The target was ribosomal RNA large subunit methyltransferase H, a bacterial enzyme that methylates ribosomal RNA. The site lay across two helices and the neighboring strands and loops, and it offered a mixture of charged, polar and aromatic side chains.

The target sequence was: MKVKLYFFGKTGEISAEEKELIKRINFRTNFELVALPQAGLSDVAKTKEKEADLFLSKISEKSFVVAFDERGKDLDSVEFSVWVKKQQETFGDLVFVLGGAHGLHPKVLNRANAKLRFGKMVWTRNLVRHMACEQLYRAFEIQAGSNFHKE

The starting design, a 91-residue minibinder, was: SELAKASLEAGRRGEGLEEVADELYKLDSNGISNFAKAVAAEIGLDEDDANHLVHWIRVAWSEYKKGGISKKELAKRLARLYKKYERKANQ

The two are predicted to dock like this:
């Protein structure tokens, strides 16, 4: 079982706190946080499309793709843990993707097998990335029988 | 979509899925996603089962496009998937 989280940015943006979360996640499952270069074109639509093409080039048709998007469903931490476990037991390649500055191109959303979000509020991209890492860590700890699931 | 309905009908009849496979060969990645989602909607699956069916259709289609399985093998896989997920929808 391999889990990847793709984001658009530089590897140097990954904080020490995020690196610690990644390390802890890897005690439970094979996990990688992957930086893809931002396109940075003046045309928003072209930027989104170039970022989409790059992401899609990194995954296979066998990847189960989960997009974090404002139109995705909300799950609490226990629901997310149960949901992630089901996908891990069903699929061998689980991929999460966060959009760049302008969000995800429709072709990525159409490719995605599922869409999730972490609430209705707007967050900076670095905060969303950190939240995703933390919630994945929590999901795997809940699966391992730690006491997060009481809530 | 018309093709999703035709595919389900062909699967139920036990014939015509190779002709559906010919049409699926013409699709790109976006097109197969639209087709698979329409199939799941026609069956009336819940969200998780729909997501899973869409995934397996895409995997089978990808192997067919790459020449990894024949048209006849794709037809067989689609028929098995439709039967499995139609049964799930009726539970």
């Amino acid at each position: 079982m391999k889990v990847k989280l793709y984001f658009f940015g530089k590897t140097g943006e990954i904080s020490a706190e995020e690196k610690e979360l990644i390390k802890r996640i890897n005690f439970r499952t094979n996990f990688e946080l992957v930086a893809l270069p931002q396109a940075g074109l003046s045309d928003v639509a072209k930027t989104k499309e170039k970022e989409a093409d790059l992401f899609l080039s990194k995954i296979s048709e066998k990847s189960f793709v989960v997009a974090f998007d404002e139109r995705g469903k909300d799950l609490d931490s226990v629901e997310f843990s149960v949901w992630v476990k089901k996908q891990q037991e069903t699929f061998g390649d689980l991929v999460f993707v966060l959009g760049g500055a302008h969000g995800l191109h429709p072709k990525v959303l159409n490719r995605a097998n599922a869409k999730l979000r972490f609430g209705k509020m707007v967050w900076t991209r670095n905060l969303v990335r950190h939240m995703a890492c933390e919630q994945l860590y929590r999901a795997f700890e809940i699966q391992a029988g730690s006491n997060f699931h009481k809530e | 979509s018309e093709l999703a309905k035709a595919s389900l009908e062909a699967g139920r009849r036990g014939e015509g899925l190779e002709e559906v496979a010919d049409e699926l060969y013409k699709l790109d990645s976006n097109g197969i996603s639209n087709f698979a989602k329409a199939v799941a909607a026609e069956i009336g699956l819940d969200e998780d089962d729909a997501n899973h069916l869409v995934h397996w259709i895409r995997v089978a289609w990808s192997e067919y496009k790459k020449g990894g399985i024949s048209k006849k093998e794709l037809a067989k896989r689609l028929a098995r998937l439709y039967k499995k997920y139609e049964r799930k929808a009726n539970q």

All the structures and binding outcomes here came from computation, and none was measured. The binder met the site with its third and fourth helices. Every replacement was made in the binder, and each variant was compared with its parent, the best design up to that point.

The first variant changed Asn34 to Ser and His52 to Gln. Asn34 had hydrogen-bonded to the target's Asn110, while His52 had rested against Phe64, Lys86 and Phe91 and bonded to Gln87. The pair was predicted to be harmless, with no real gain, and the parent stayed. Ser34 kept its bond, but Gln52 retained only Phe91, so the histidine's other contacts seemed dispensable here.

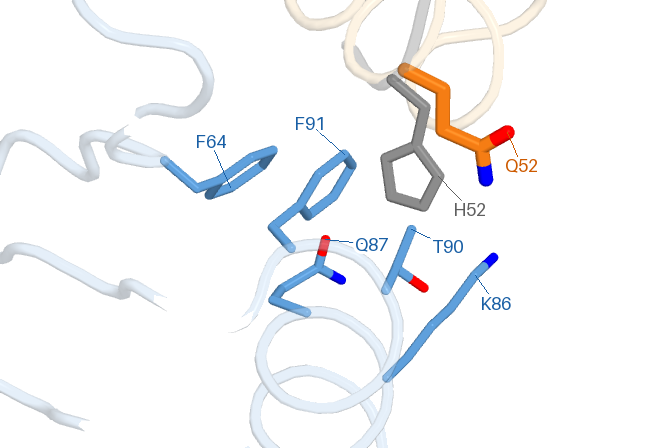
His52 to Gln near target Phe64, Lys86, Gln87 and Phe91, with the old side chain gray, the new one orange and target residues blue. Each close-up shows one of several predicted models, with close polar atoms joined by dashes; some don't hold up in repeat predictions, and the text doesn't count them.

Next came Glu47 to Gln and Asn51 to Tyr, both in the fourth helix. Glu47 had formed a salt bridge with the target's Lys73, and Asn51 had lain against Asn113, bonding to its backbone. This variant underperformed in silico. It had no reliable pose to inspect, though the lost charge or the bulky ring could have been responsible.

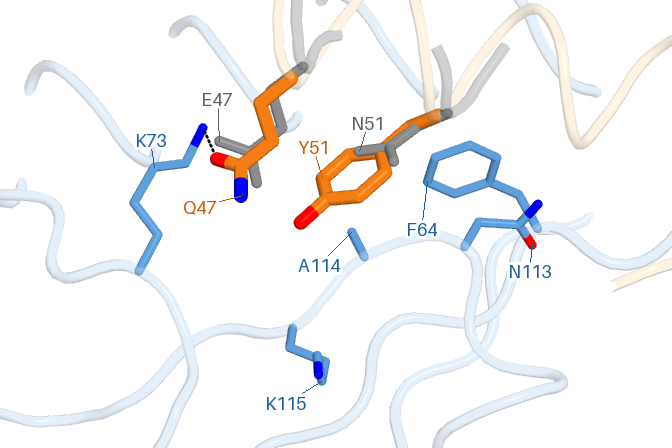
Asn51 to Tyr and Glu47 to Gln, with target Lys73, Asn113 and Ala114.

Further along that helix, Trp61 to Leu was combined with Ser62 to Thr. The tryptophan had only grazed the target's Glu61, and the serine had leaned on it. The predicted effect was neutral, leaving the parent in place. Thr62 preserved the contact and Leu61 made no lasting one, suggesting that the large ring had added little to the interface.

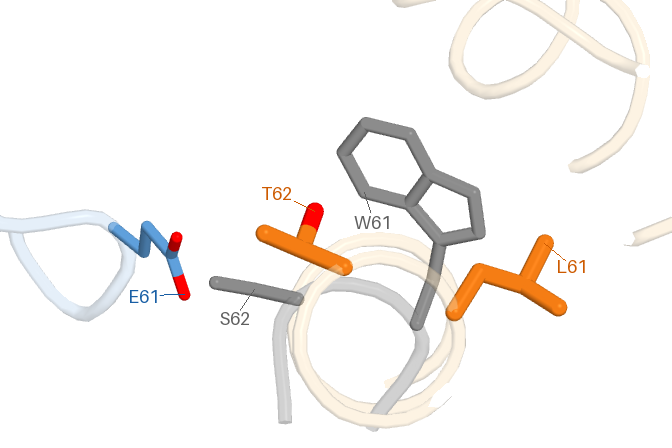
Ser62 to Thr and Trp61 to Leu, beside target Glu61.

Ser33 to Asn and Arg58 to Glu involved both helices. Ser33 had sat against the target's Asn110, bonding to its backbone, and Arg58 had paired with Glu61 while lying against Arg111. Together they were predicted to destabilize the complex severely, and no dependable pose emerged. The charge reversal plausibly turned attraction to Glu61 into repulsion, although Asn33 may also have been a poor fit.

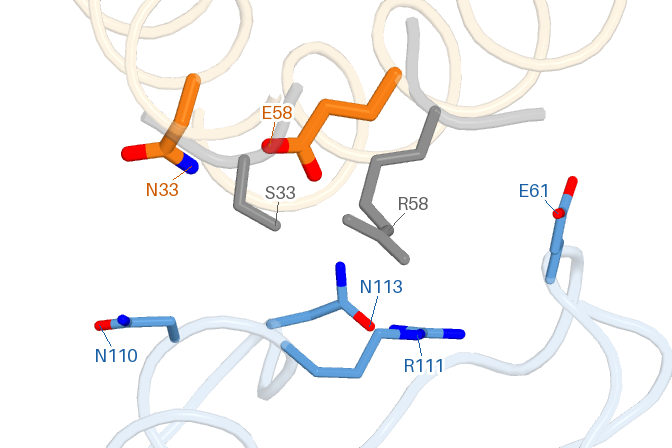
Arg58 to Glu and Ser33 to Asn, with target Glu61, Asn110 and Arg111.

In the third helix, Ser33 to Trp came with Lys37 to Arg. Both original residues had hydrogen-bonded to the backbone of the target's Asn110, and the lysine to its side chain too. The predicted effect was strongly negative. The binder's placement became uncertain, perhaps because tryptophan could not fit where a serine had sat so close.

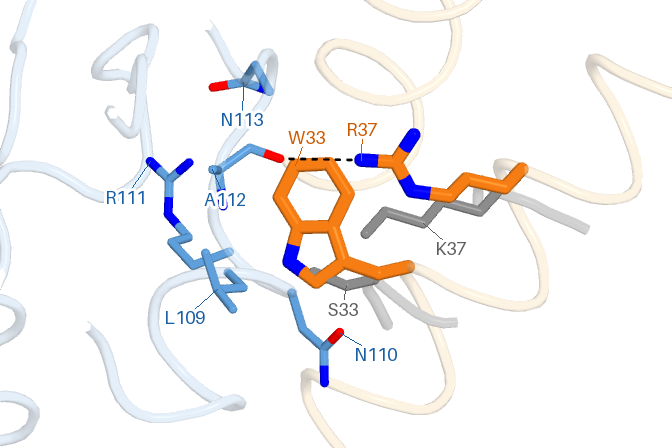
Ser33 to Trp and Lys37 to Arg, around target Asn110, Arg111 and Ala112.

Another variant took Glu47 to Asn and His55 to Lys. Glu47 had paired with the target's Lys73, and His55 had nestled among Lys62, Phe64 and Phe91. It underperformed badly in silico, without a trustworthy pose. Besides removing an acid, it put a flexible positive chain beside a lysine and two aromatic rings, a likely mismatch.

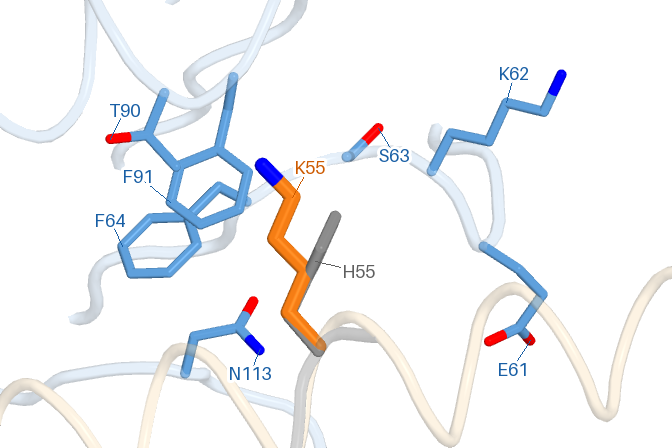
His55 to Lys, laid onto the parent's pose, with target Lys62, Phe64 and Phe91.

Then came Asn30 to Asp with Lys37 to Arg, at two positions that had both hydrogen-bonded to the target's Asn110. This variant outperformed the parent in silico and took its place. Asp30 kept the bonds, and Arg37 added one to the backbone of Ala112, though the binder's Asn34 lost its bond. Arginine's several hydrogen-bond donors may have suited those backbone carbonyls, but the credit could not be divided. Its acceptance here also pointed to Trp33 as the earlier problem.

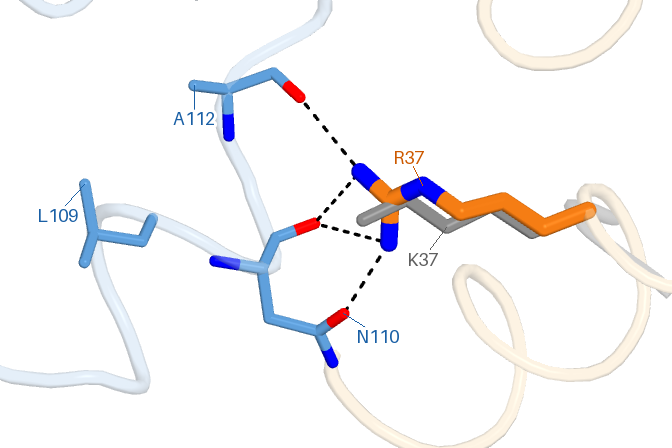
Lys37 to Arg, with target Leu109, Asn110 and Ala112.

On this new parent, His55 to Thr was paired with Glu63 to Asp. The histidine had contacted the target's Lys62, Phe64 and Phe91, whereas the glutamate had hardly reached Lys62. The combination was predicted to be very harmful, and it yielded no credible pose. A short, branched threonine probably could not cover the surface that the ring had covered.

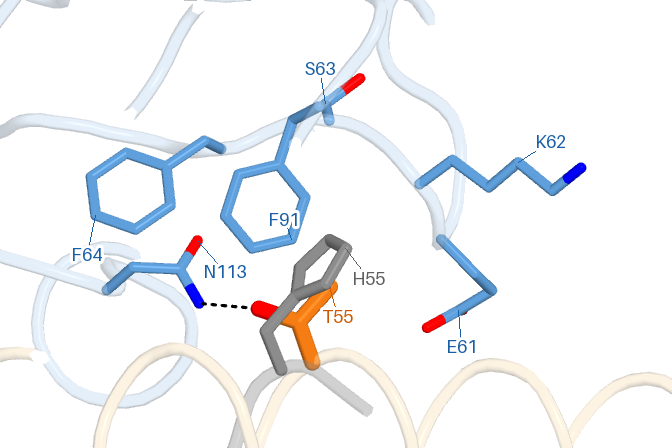
His55 to Thr, facing target Lys62, Phe64 and Phe91.

Glu47 to Arg and Val59 to Ile followed. In this parent, Glu47 had only brushed the target's Lys73, and Val59 had rested on Lys62. The predicted effect was negative. Ile59 kept its contact, while Arg47 lay against Lys73, where two neighboring positive charges may have been costly.

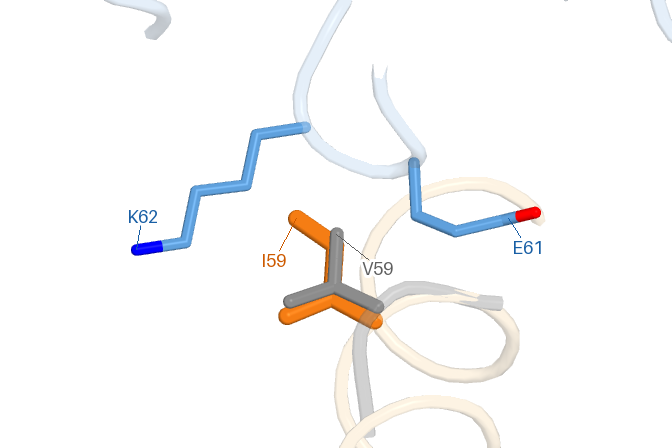
Val59 to Ile, next to target Glu61 and Lys62.

Val59 to Asn and Ser62 to Arg altered residues that had touched the target's Lys62 and Glu61, respectively. These were predicted to destabilize the complex greatly. With no convincing pose, the cause stayed open: asparagine offered less nonpolar surface than valine, and arginine needed much more room than serine.

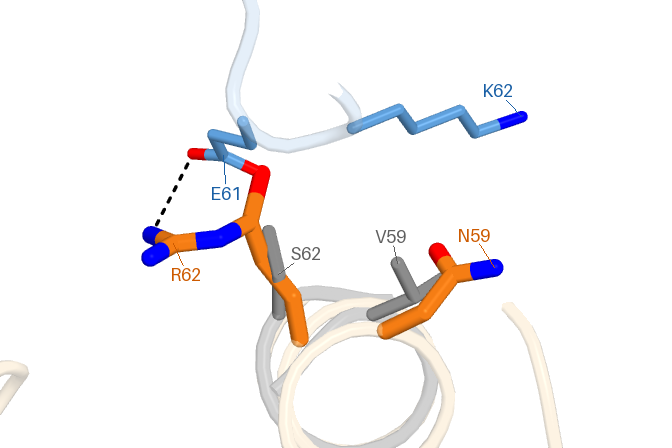
Val59 to Asn and Ser62 to Arg, with target Glu61 and Lys62.

The next pair was Asn51 to Gln and Arg58 to Asn. Asn51 had bonded to the backbone of the target's Asn113, and Arg58 had engaged Glu61 and Arg111. The variant fell far short, underperforming in silico with no settled pose. This was the second large loss involving Arg58, which suggested that its salt bridge mattered, though neither variant isolated it.

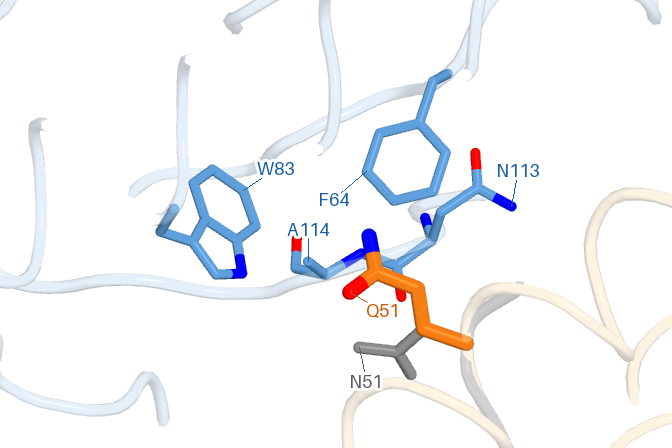
Asn51 to Gln, laid onto the parent's pose, near target Phe64, Trp83, Asn113 and Ala114.

Asn34 to Asp and Asn51 to Glu introduced two acids. Asn34 had been scarcely in contact with the target's Asn110, while Asn51 had held Asn113. The pair was predicted to be helpful, and this variant became the parent. Asp34 remained peripheral, but Glu51 gave up the backbone bond, formed a salt bridge with Lys73 and lay against Asn113 and Ala114. That new charge pair was the likeliest source of the gain.

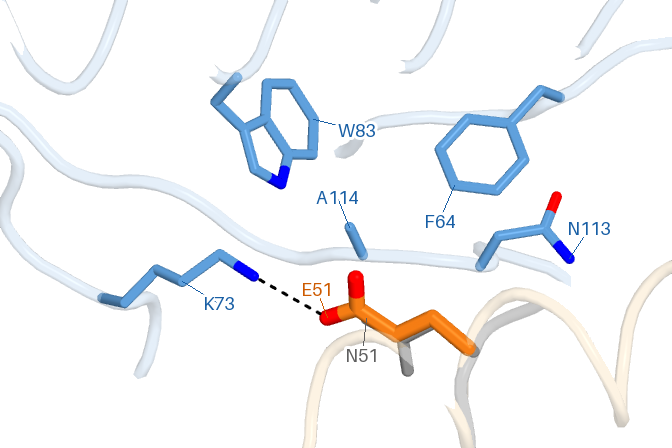
Asn51 to Glu, with target Lys73, Asn113 and Ala114.

Glu51 to Asp and Glu63 to Asp then shortened two side chains. Glu51 had bridged to the target's Lys73, and Glu63 had just skimmed Lys62. In silico, the variant underperformed its parent. Asp51 still touched Asn113 and Ala114 but lost the bridge, and the binder's Arg37 lost its bonds to Asn110. Apparently position 51 needed reach as well as charge.

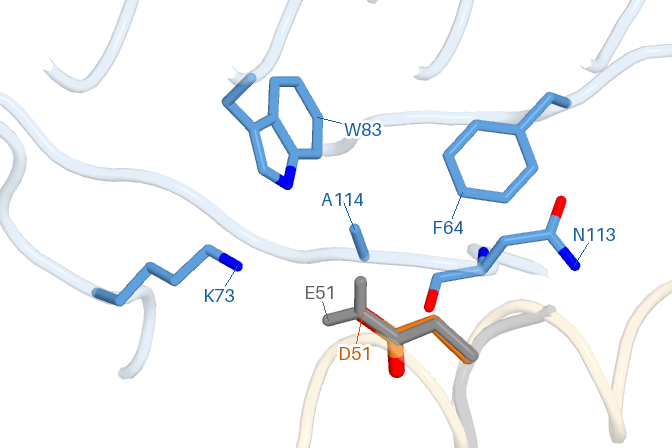
Glu51 to Asp, with target Lys73, Asn113 and Ala114.

Asp30 to Leu was tried with Glu51 to Asn. Asp30 had hydrogen-bonded to the target's Asn110, and Glu51 had paired with Lys73. A large negative effect was predicted. Leu30 merely touched Asn110, and Asn51 recovered its old backbone bond, but neither it nor the binder's Glu47 bridged to Lys73. Since earlier parents had managed with Asn51, the lost bonds at position 30 probably contributed too.

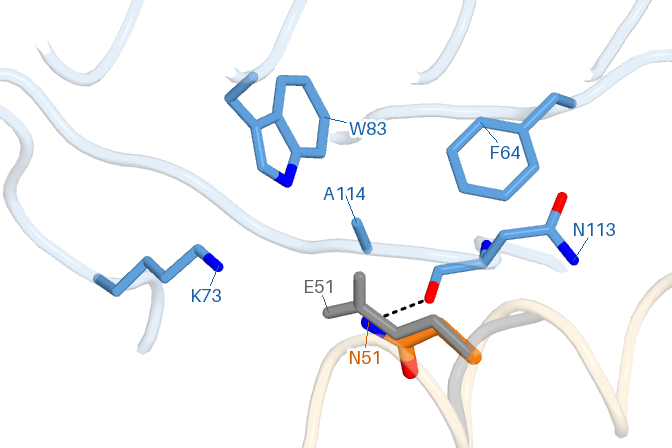
Glu51 to Asn, near target Lys73, Asn113 and Ala114.

His55 to Tyr and Trp56 to Phe exchanged two adjacent rings. His55 had contacted the target's Lys62, Phe64 and Phe91, and Trp56 only Phe91. This variant was predicted to stabilize the complex substantially, and it became the parent. Tyr55 kept those partners, added Ser63 and Asn113, and hydrogen-bonded to the backbone of Lys62, while Phe56 stayed on Phe91. A larger ring tipped with a hydroxyl seemed to suit this partly aromatic, partly polar patch, although Phe56 may have shared the credit.

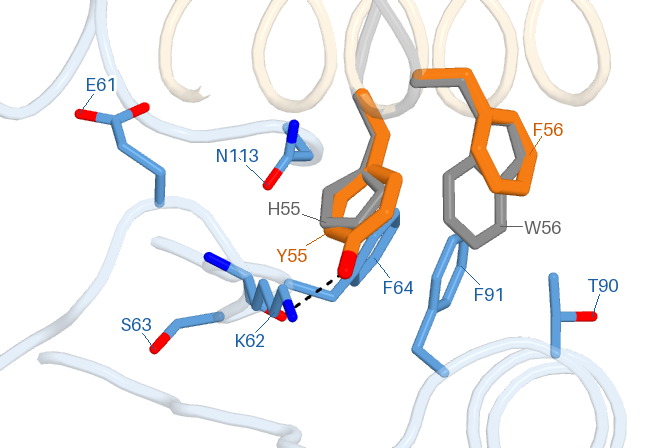
His55 to Tyr and Trp56 to Phe, with target Lys62, Ser63, Phe64, Phe91 and Asn113.

Ser29 to Phe and Val59 to Arg enlarged two marginal residues. Ser29 had faintly touched the target's Arg111, and Val59 its Glu61 and Lys62. The replacements were predicted to be harmful. Phe29 settled against Arg111, and Arg59 formed a salt bridge with Glu61 but sat close to the positive Lys62. Meanwhile, the binder's Asp30 and Ser33 lost contacts with Asn110, which may have outweighed the additions.

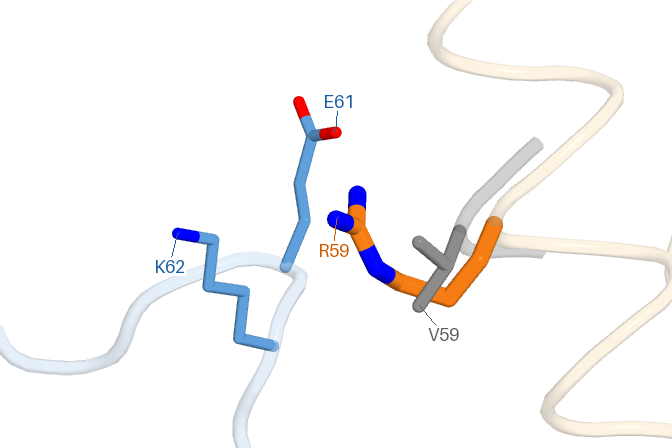
Val59 to Arg, beside target Glu61 and Lys62.

The best design overall was therefore the one that introduced Tyr55 and Phe56, and it also carried Asp30, Asp34, Arg37 and Glu51. It far outperformed the starting design in silico, with a confidently predicted interface.

Its sequence was: SELAKASLEAGRRGEGLEEVADELYKLDSDGISDFARAVAAEIGLDEDDAEHLVYFIRVAWSEYKKGGISKKELAKRLARLYKKYERKANQ

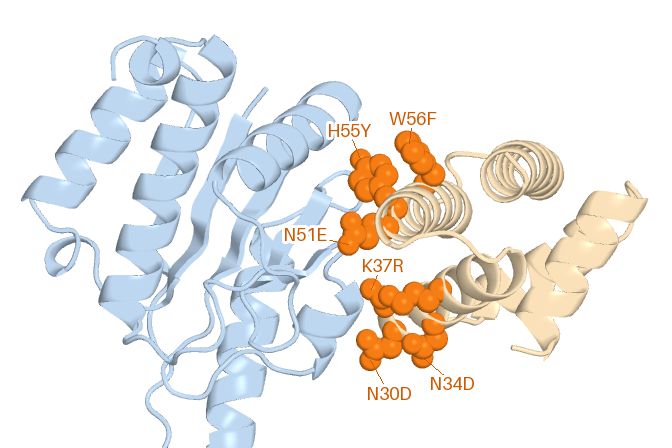
The final complex, with the target pale blue, the binder pale orange and side chains that differ from the start as orange spheres.

So what did this target want? Replacements always came in pairs, so each preference was an inference. From the binder's third helix, the predictions favored hydrogen bonds around the target's Asn110, supplied by Asp30, a small Ser33 and Arg37. From the fourth, they favored acids facing the target's Lys73: Glu47, Asp48 and a glutamate long enough to reach from position 51. They also favored Tyr55 and Phe56 against the target's Phe64 and Phe91 patch, and Arg58 opposite its Glu61. Binder positions 34, 52 and 61 appeared more forgiving.

The predictions argued against bulk at binder position 33, leucine at 30, lysine or threonine at 55, giving up Arg58, and placing positive charges beside the target's Lys62 or Lys73.